# Reshaping a helical minibinder against a cyclic nucleotide-binding domain

The target, a cyclic nucleotide-binding domain-containing protein from Leptolyngbyales: MSQGVYKGPFILGILSESDICWLREVGTIEEIPAGTVLIEGGKPLTSFYIILGGRLSVSVQEPEPHEVTQISVGEVLGEMSFVDTTPPLATVTAIDDCLVLSVSHYKLASKFQQDTGFAYRFYRAIALFLSSRLRRTTAQLGYGGTHE

The starting design, a 94-residue minibinder: SEEEIEKLEELLAEQRAFLKKQQANLRRLQRVLDKLAREYRRAGGSGGEMTPEYEEALREIERILKESQKNLRAFRRNIEATERTLERMERAAQ

Computed backbone of the complex, before any changes:
């Protein structure tokens, strides 16, 4: 049985112990049944999610509705909508029964105002997360390029 | 075969969507980083300048974004190669 490259939630491995404690204290653990639309593309999003269990499908509407990738434990959602307050472009639907940590954008913004150090650590974590997602998905999509 | 062409078209669509999304994400994060730096300097930087810890964090984020941009440029070249392969296969099927 392969453990893969999962080391638990990826973003939580970058933040300090106190940052993680804060997220757990202010966040809500939610069970998301299979088939549930967690994020609807084009609609305002007010929460940041960390995937604790299960898999979700990420789909876009253009040029036609289609799945572009799947995400699972350790990945985050809603980070870019928090970063610049724009609605997400993709729809995210649970494939399995999922478990997520939900954190309000409002509470994150409030924390940033009170704790500049947290703000920098959080943005660093997002940057590292995006870099990791890029490398992983590039391998998946670039590997398909060997079909030439 | 027509099946191989269709599969490659689907892959190319996925590659293009991924590239577009990641480019947008990097631009968004860069804009927030620039805004954060400006706001810190405008407020006098709590003593006139950024603390060494925050300045180092900002440089690390910039480095990560630059490396990600480099990787996206390489990925775009893979898309271009896939496009050329698809064009050859489509001509051969005619």
């Amino acid at each position: 049985m392969s453990q893969g490259v999962y080391k638990g939630p990826f973003i939580l491995g970058i933040l300090s112990e106190s940052d993680i404690c804060w997220l757990r204290e202010v966040g809500t653990i939610e069970e998301i049944p299979a088939g549930t639309v967690l994020i609807e593309g084009g609609k305002p999003l007010t929460s940041f999610y960390i995937i604790l269990g299960g898999r979700l499908s990420v789909s876009v509407q253009e040029p036609e509705p289609h799945e572009v990738t799947q995400i699972s434990v350790g990945e985050v959602l809603g980070e870019m909508s928090f970063v610049d307050t724009t609605p997400p472009l993709a729809t995210v639907t649970a494939i399995d029964d999922c478990l997520v940590l939900s954190v309000s954008h409002y509470k994150l913004a409030s924390k940033f105002q009170q704790d500049t150090g947290f703000a920098y650590r959080f943005y660093r974590a997002i940057a590292l997360f995006l870099s990791s997602r890029l490398r992983r998905t590039t391998a998946q999509l670039g590997y398909g390029g060997t079909h030439e | 075969s027509e099946e191989e062409i269709e599969k490659l078209e689907e892959l190319l669509a996925e590659q293009r969507a991924f590239l577009k999304k990641q480019q947008a994400n990097l631009r968004r994060l860069q804009r927030v980083l620039d805004k954060l730096a400006r706001e810190y300097r405008r407020a006098g930087g709590s003593g006139g300048e950024m603390t060494p810890e925050y300045e180092e964090a900002l440089r690390e984020i910039e480095r990560i974004l630059k490396e990600s941009q480099k990787n996206l440029r390489a990925f775009r070249r893979n898309i271009e190669a896939t496009e050329r392969t698809l064009e050859r296969m489509e001509r051969a099927a005619q």

The binder lays two helices across a largely helical face of the target. That face has a hydrophobic stripe running from Tyr120 and Tyr123 through Leu130 and Leu134 to Leu141, with Met80, Val83 and the charged Asp84 and Arg124 alongside.

All structures and effects described here are computational predictions of the interface, not measurements. Each step makes substitutions in the template, the best design so far, and is compared with it.

## Step 1: Leu29Phe

Leu29Phe leaves predicted affinity essentially unchanged. In the binder's first helix, leucine packs against target Val83, Ile126 and Ala127. Phenylalanine trades Val83 for Tyr123, apparently an even exchange of hydrophobic contacts, and the template stays.

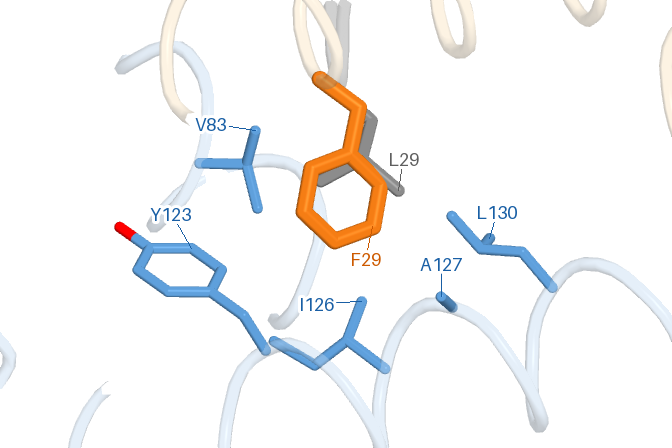
Leu29Phe near target Val83, Tyr123, Ile126 and Ala127, with the old side chain gray, the new one orange and target residues blue. Throughout, dashed lines are the polar contacts of just the one model drawn; the discussion ignores those that don't recur across predictions.

## Step 2: Leu29Ala, Glu60Gly and Asn71Ala

Together, Leu29Ala, Glu60Gly and Asn71Ala are predicted to impair binding. No reliable pose emerges. The original side chains supply hydrophobic packing, a salt bridge to target Arg124 and contact with target Leu134, respectively, and any of these losses could matter.

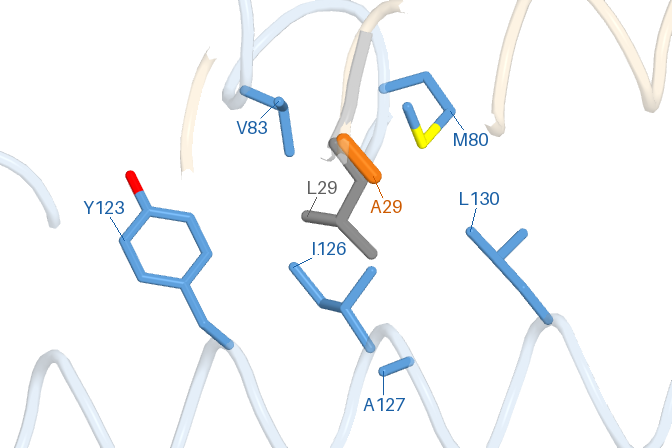
Leu29Ala, overlaid on the template's pose, near target Val83, Ile126 and Ala127.

## Step 3: Leu36Lys

With Leu36Lys, predicted affinity increases, giving a new template. Leucine in the first helix packs against target Tyr123, whereas lysine only grazes it. Binder Leu26 and Leu33 gain contacts with target Leu130 and Tyr123, so the benefit may come from the helix settling differently.

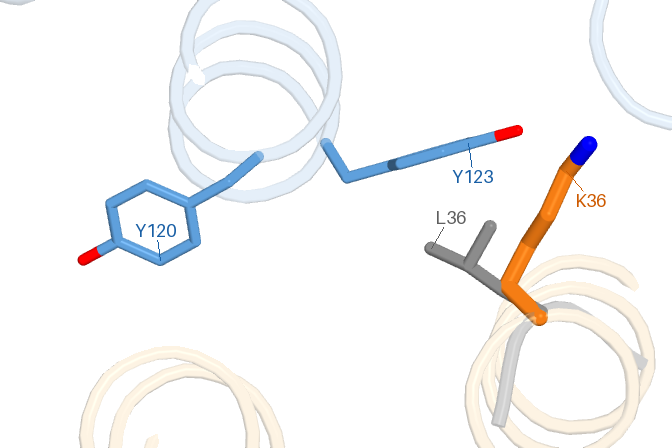
Leu36Lys beside target Tyr120 and Tyr123.

## Step 4: Thr85Gly

Thr85Gly is disfavored by the calculation. Threonine, late in the binder's second helix, rests against target Tyr143, and the glycine variant cannot be placed confidently. Glycine removes that side chain and tends to destabilize helices, and either effect could be responsible.

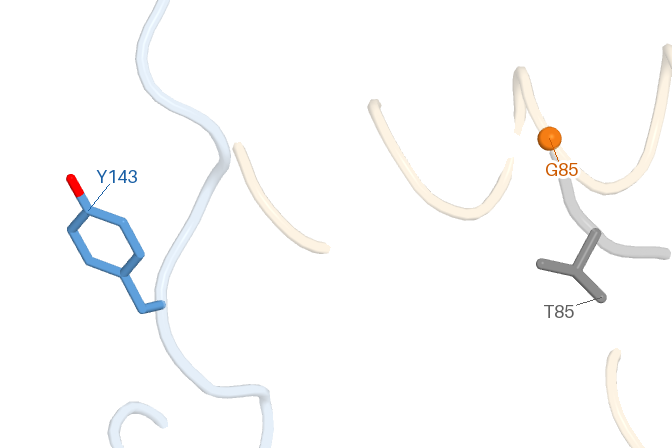
Thr85Gly beside target Tyr143.

## Step 5: Lys21Tyr

The modelled interface improves with Lys21Tyr, which joins the template. Lysine in the first helix only brushes target Ala90. Tyrosine reaches target Val58, Val60 and Val68 on the nearby strands, plus loop residues Leu89 and Ala90. Covering this nonpolar patch with a ring plausibly outweighs the contacts that binder Leu11, Glu14 and Gln15 lose with target Leu141.

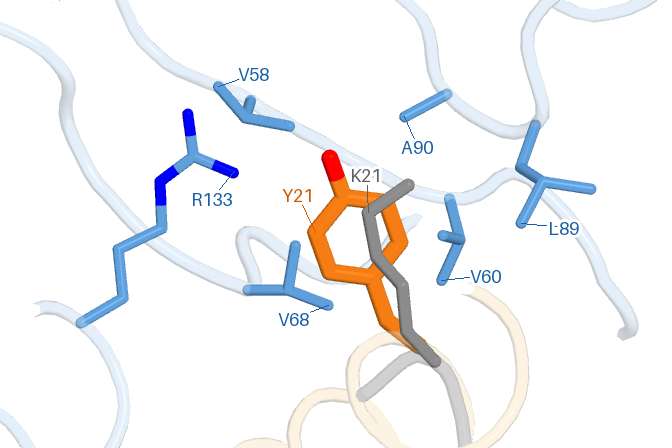
Lys21Tyr among target Val58, Val60, Val68, Leu89 and Ala90.

## Step 6: Phe18Tyr

Phe18Tyr is expected to hurt. Phenylalanine in the first helix sits against target Val68, Leu134 and Thr137. Tyrosine keeps these, adds target Thr69 and Arg133, and hydrogen-bonds to Thr137. The extra contacts do not explain the decline, though burying a hydroxyl may cost more than the bond repays.

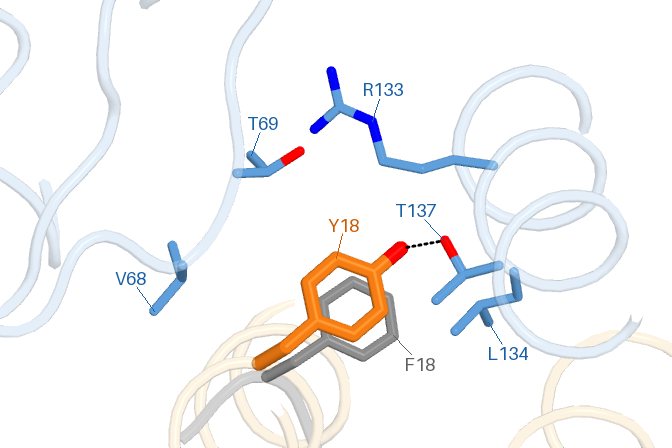
Phe18Tyr among target Val68, Thr69, Arg133, Leu134 and Thr137.

## Step 7: Phe18Tyr, Asn25Leu and Ala57Leu

Predicted affinity decreases with Phe18Tyr, Asn25Leu and Ala57Leu. Binder Tyr18 hydrogen-bonds to target Thr137 and the Arg133 backbone. Binder Leu25 adds target Met80 and Leu89 to its Leu130 contact, while binder position 57 stays on target Tyr120. Since Phe18Tyr is unfavorable alone, it may be masking whatever the leucines do.

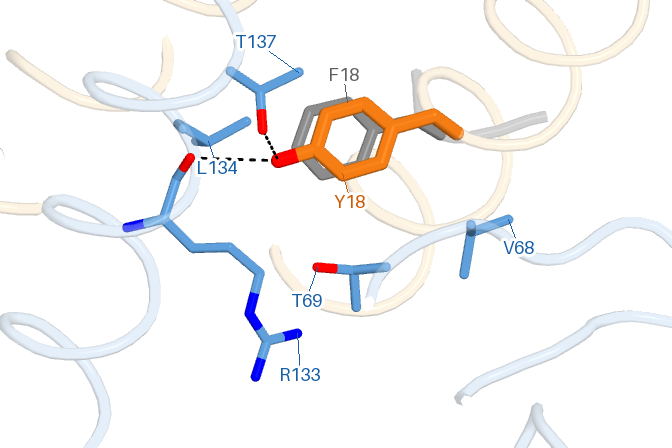
Phe18Tyr near target Val68, Arg133, Leu134 and Thr137.

## Step 8: Arg16Glu and Lys36Leu

The calculation disfavors Arg16Glu with Lys36Leu. Binder position 16 has no persistent target contact either way, and at position 36 both lysine and leucine now pack against target Tyr123. The contacts offer no explanation, but the result agrees with step 3's preference for lysine.

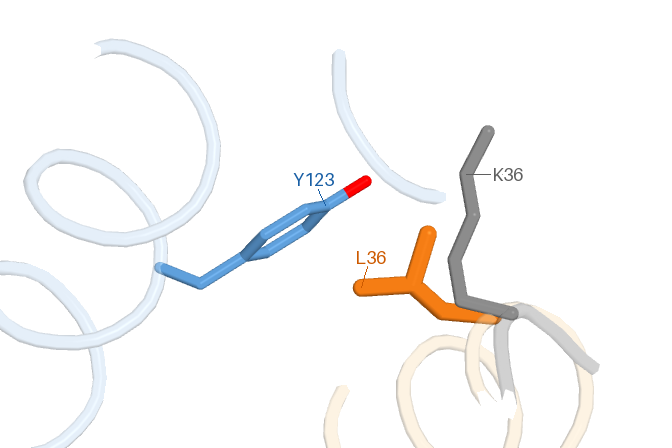
Lys36Leu beside target Tyr123.

## Step 9: Arg28Ala and Glu60Gln

The modelled interface deteriorates with Arg28Ala and Glu60Gln. Arg28, in the binder's first helix, forms a salt bridge with target Asp84, hydrogen-bonds to Thr86 and the Met80 backbone, and packs against Leu89. Alanine only touches Asp84. In the second helix, Gln60 loses glutamate's hold on target Arg124. Two salt bridges vanish together, so their individual costs are unknown.

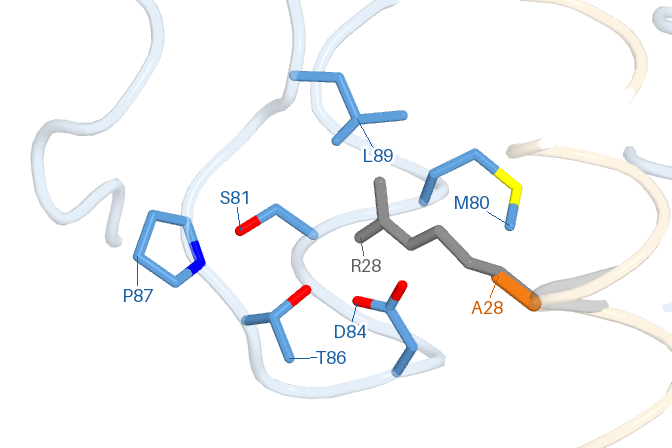
Arg28Ala near target Met80, Asp84, Thr86 and Leu89.

## Step 10: Gln22Val, Arg28Tyr and Glu60Trp

Gln22Val, Arg28Tyr and Glu60Trp are predicted to impair binding severely. The model finds no dependable placement. Valine cannot reproduce glutamine's hydrogen bond to the target Leu130 backbone, and neither aromatic residue can form its predecessor's salt bridge.

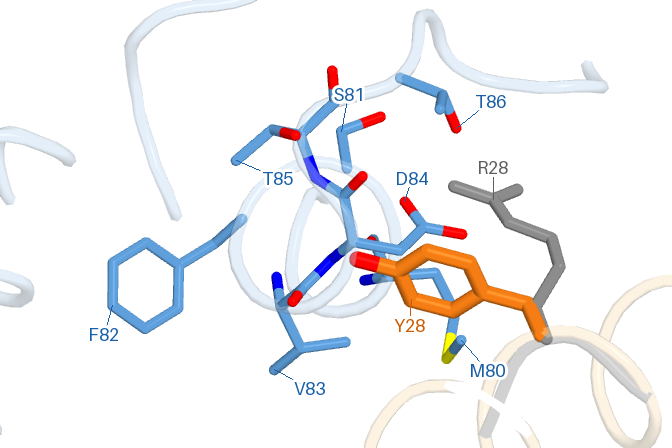
Arg28Tyr, overlaid on the template's pose, near target Met80, Asp84 and Thr86.

## Step 11: Leu29Phe

On the current template, Leu29Phe makes no appreciable difference to predicted affinity. The ring adds target Met80, Tyr123 and Leu130 to leucine's contacts with Ile126 and Ala127. However, binder Arg28 loses its hydrogen bond to Met80 and binder Tyr54 leaves target Tyr120, perhaps cancelling the gain. The template keeps leucine.

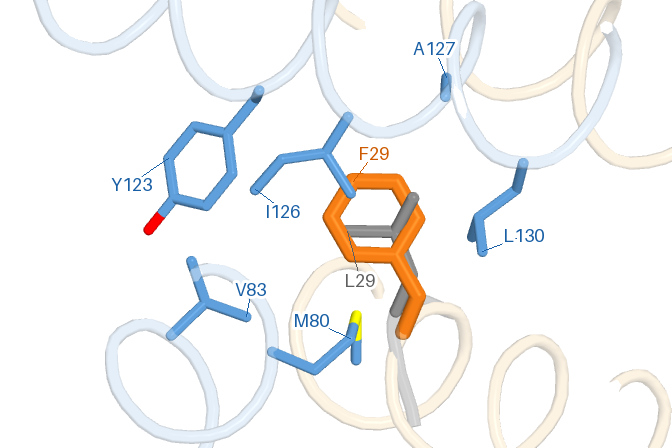
Leu29Phe among target Met80, Tyr123, Ile126, Ala127 and Leu130.

## Step 12: Glu2Arg

Glu2Arg is neutral in the calculation and is not retained. Neither side chain makes lasting contact with the target from the start of the binder's first helix, which probably explains why reversing the charge matters so little.

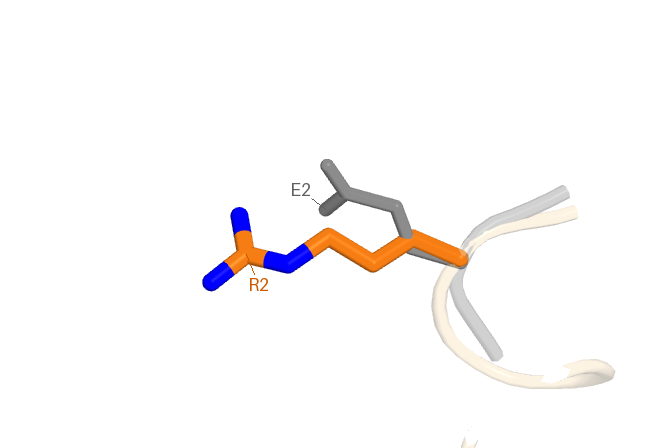
Glu2Arg, with no target residue close enough to draw.

## Step 13: Tyr21His, Arg28Ser and Phe75Tyr

Combining Tyr21His, Arg28Ser and Phe75Tyr is expected to hurt. Binder His21 loses the three target valines and only skims Leu89 and Ala90. Binder Ser28 hydrogen-bonds to target Asp84 but lacks arginine's charge and reach. In the second helix, Tyr75 keeps target Thr137, Thr138 and Leu141 but loses Leu134. All three may contribute.

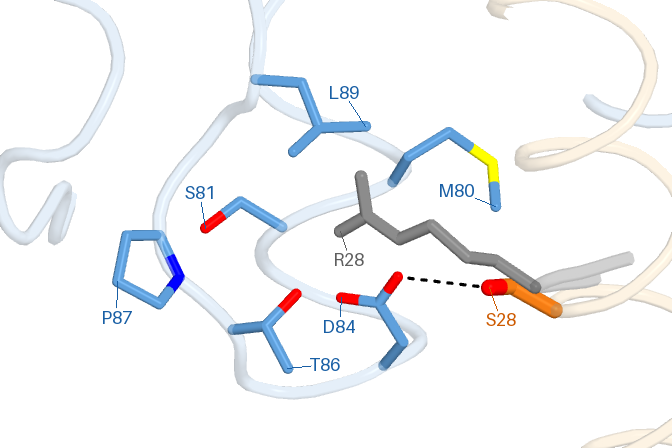
Arg28Ser near target Met80, Asp84, Thr86 and Leu89.

## Step 14: Arg28His

Predicted affinity decreases sharply with Arg28His alone. Histidine touches target Met80 and hydrogen-bonds to Asp84, but the salt bridge, the Leu89 packing and the bonds to Thr86 and the Met80 backbone disappear. Every replacement tried here suggests that arginine's length and charge matter. The steeper drops with histidine and tyrosine hint that rings also fit poorly.

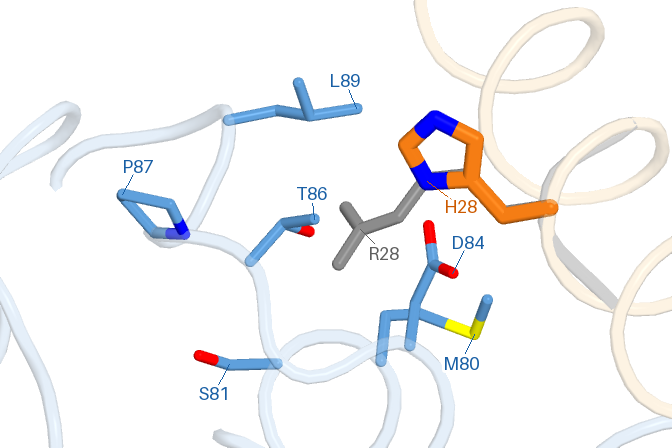
Arg28His near target Met80, Asp84, Thr86 and Leu89.

## Step 15: Leu29Phe and Asn71Asp

Leu29Phe with Asn71Asp is favored by the calculation, and both enter the template. Binder Phe29 makes the same contacts as in step 11. In the second helix, Asp71 keeps asparagine's contact with target Leu134 and adds a salt bridge to Arg135. Because Leu29Phe alone is neutral on the same template, the new charge pair is the likely source of the gain, though it may depend on the phenylalanine.

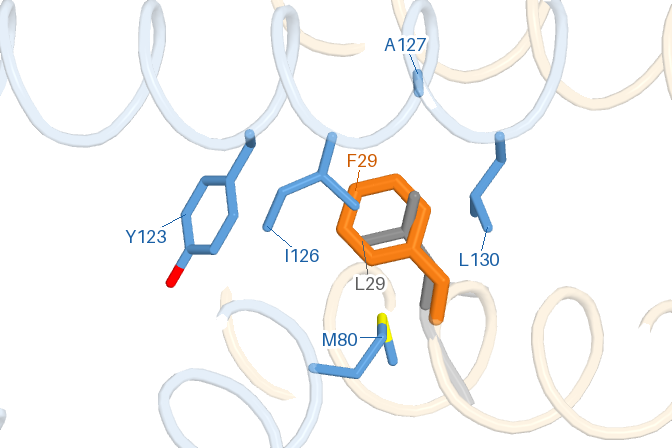
Leu29Phe surrounded by target Met80, Tyr123, Ile126, Ala127 and Leu130.

## Step 16: Leu26Glu, Tyr40Ile and Tyr54Gln

Leu26Glu, Tyr40Ile and Tyr54Gln are predicted to improve binding, and all are kept. Binder position 26 still packs against target Leu130, and position 40 has no stable target contact either way. Binder Gln54 keeps target Tyr120 but loses Thr116. Elsewhere, binder Ser68 and Phe75 gain target Ser131 and Tyr143 while other contacts lapse. These shifts do not clearly explain the gain, and no single substitution can be credited.

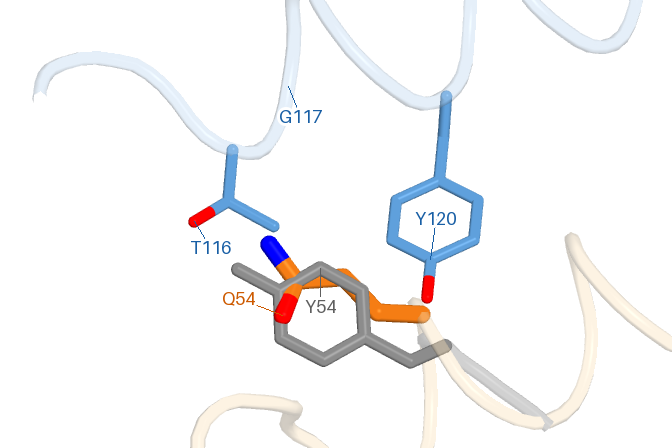
Tyr54Gln near target Thr116, Gly117 and Tyr120.

## The resulting design

The best design carries Lys21Tyr, Leu26Glu, Leu29Phe, Leu36Lys, Tyr40Ile, Tyr54Gln and Asn71Asp. Its interface is modelled with confidence, and its predicted binding is far better than that of the starting design.

Its sequence: SEEEIEKLEELLAEQRAFLKYQQANERRFQRVLDKKAREIRRAGGSGGEMTPEQEEALREIERILKESQKDLRAFRRNIEATERTLERMERAAQ

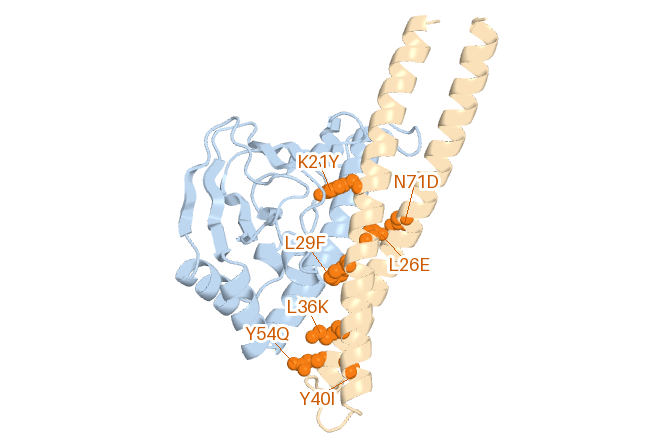
The final complex, with the target pale blue, the binder pale orange and side chains that differ from the start as orange spheres.

## What this target wants from a binder

The predictions favor a hydrophobic center flanked by matched charges. On the binder, they support tyrosine at 21 over the target's valine patch, phenylalanine at 18 against target Leu134, and leucine or phenylalanine at 29 against target Ile126 and Ala127. Lysine is preferred to leucine at 36, beside target Tyr123.

Binder Arg28, paired with target Asp84, has the strongest support among the charges. Binder Asp71 and Glu60 complement target Arg135 and Arg124, although neither is tested alone.

The calculations argue against replacing binder Arg28, adding a hydroxyl to Phe18, putting glycine at 85 or removing several interface side chains at once. Extra contacts alone do not guarantee better predicted binding.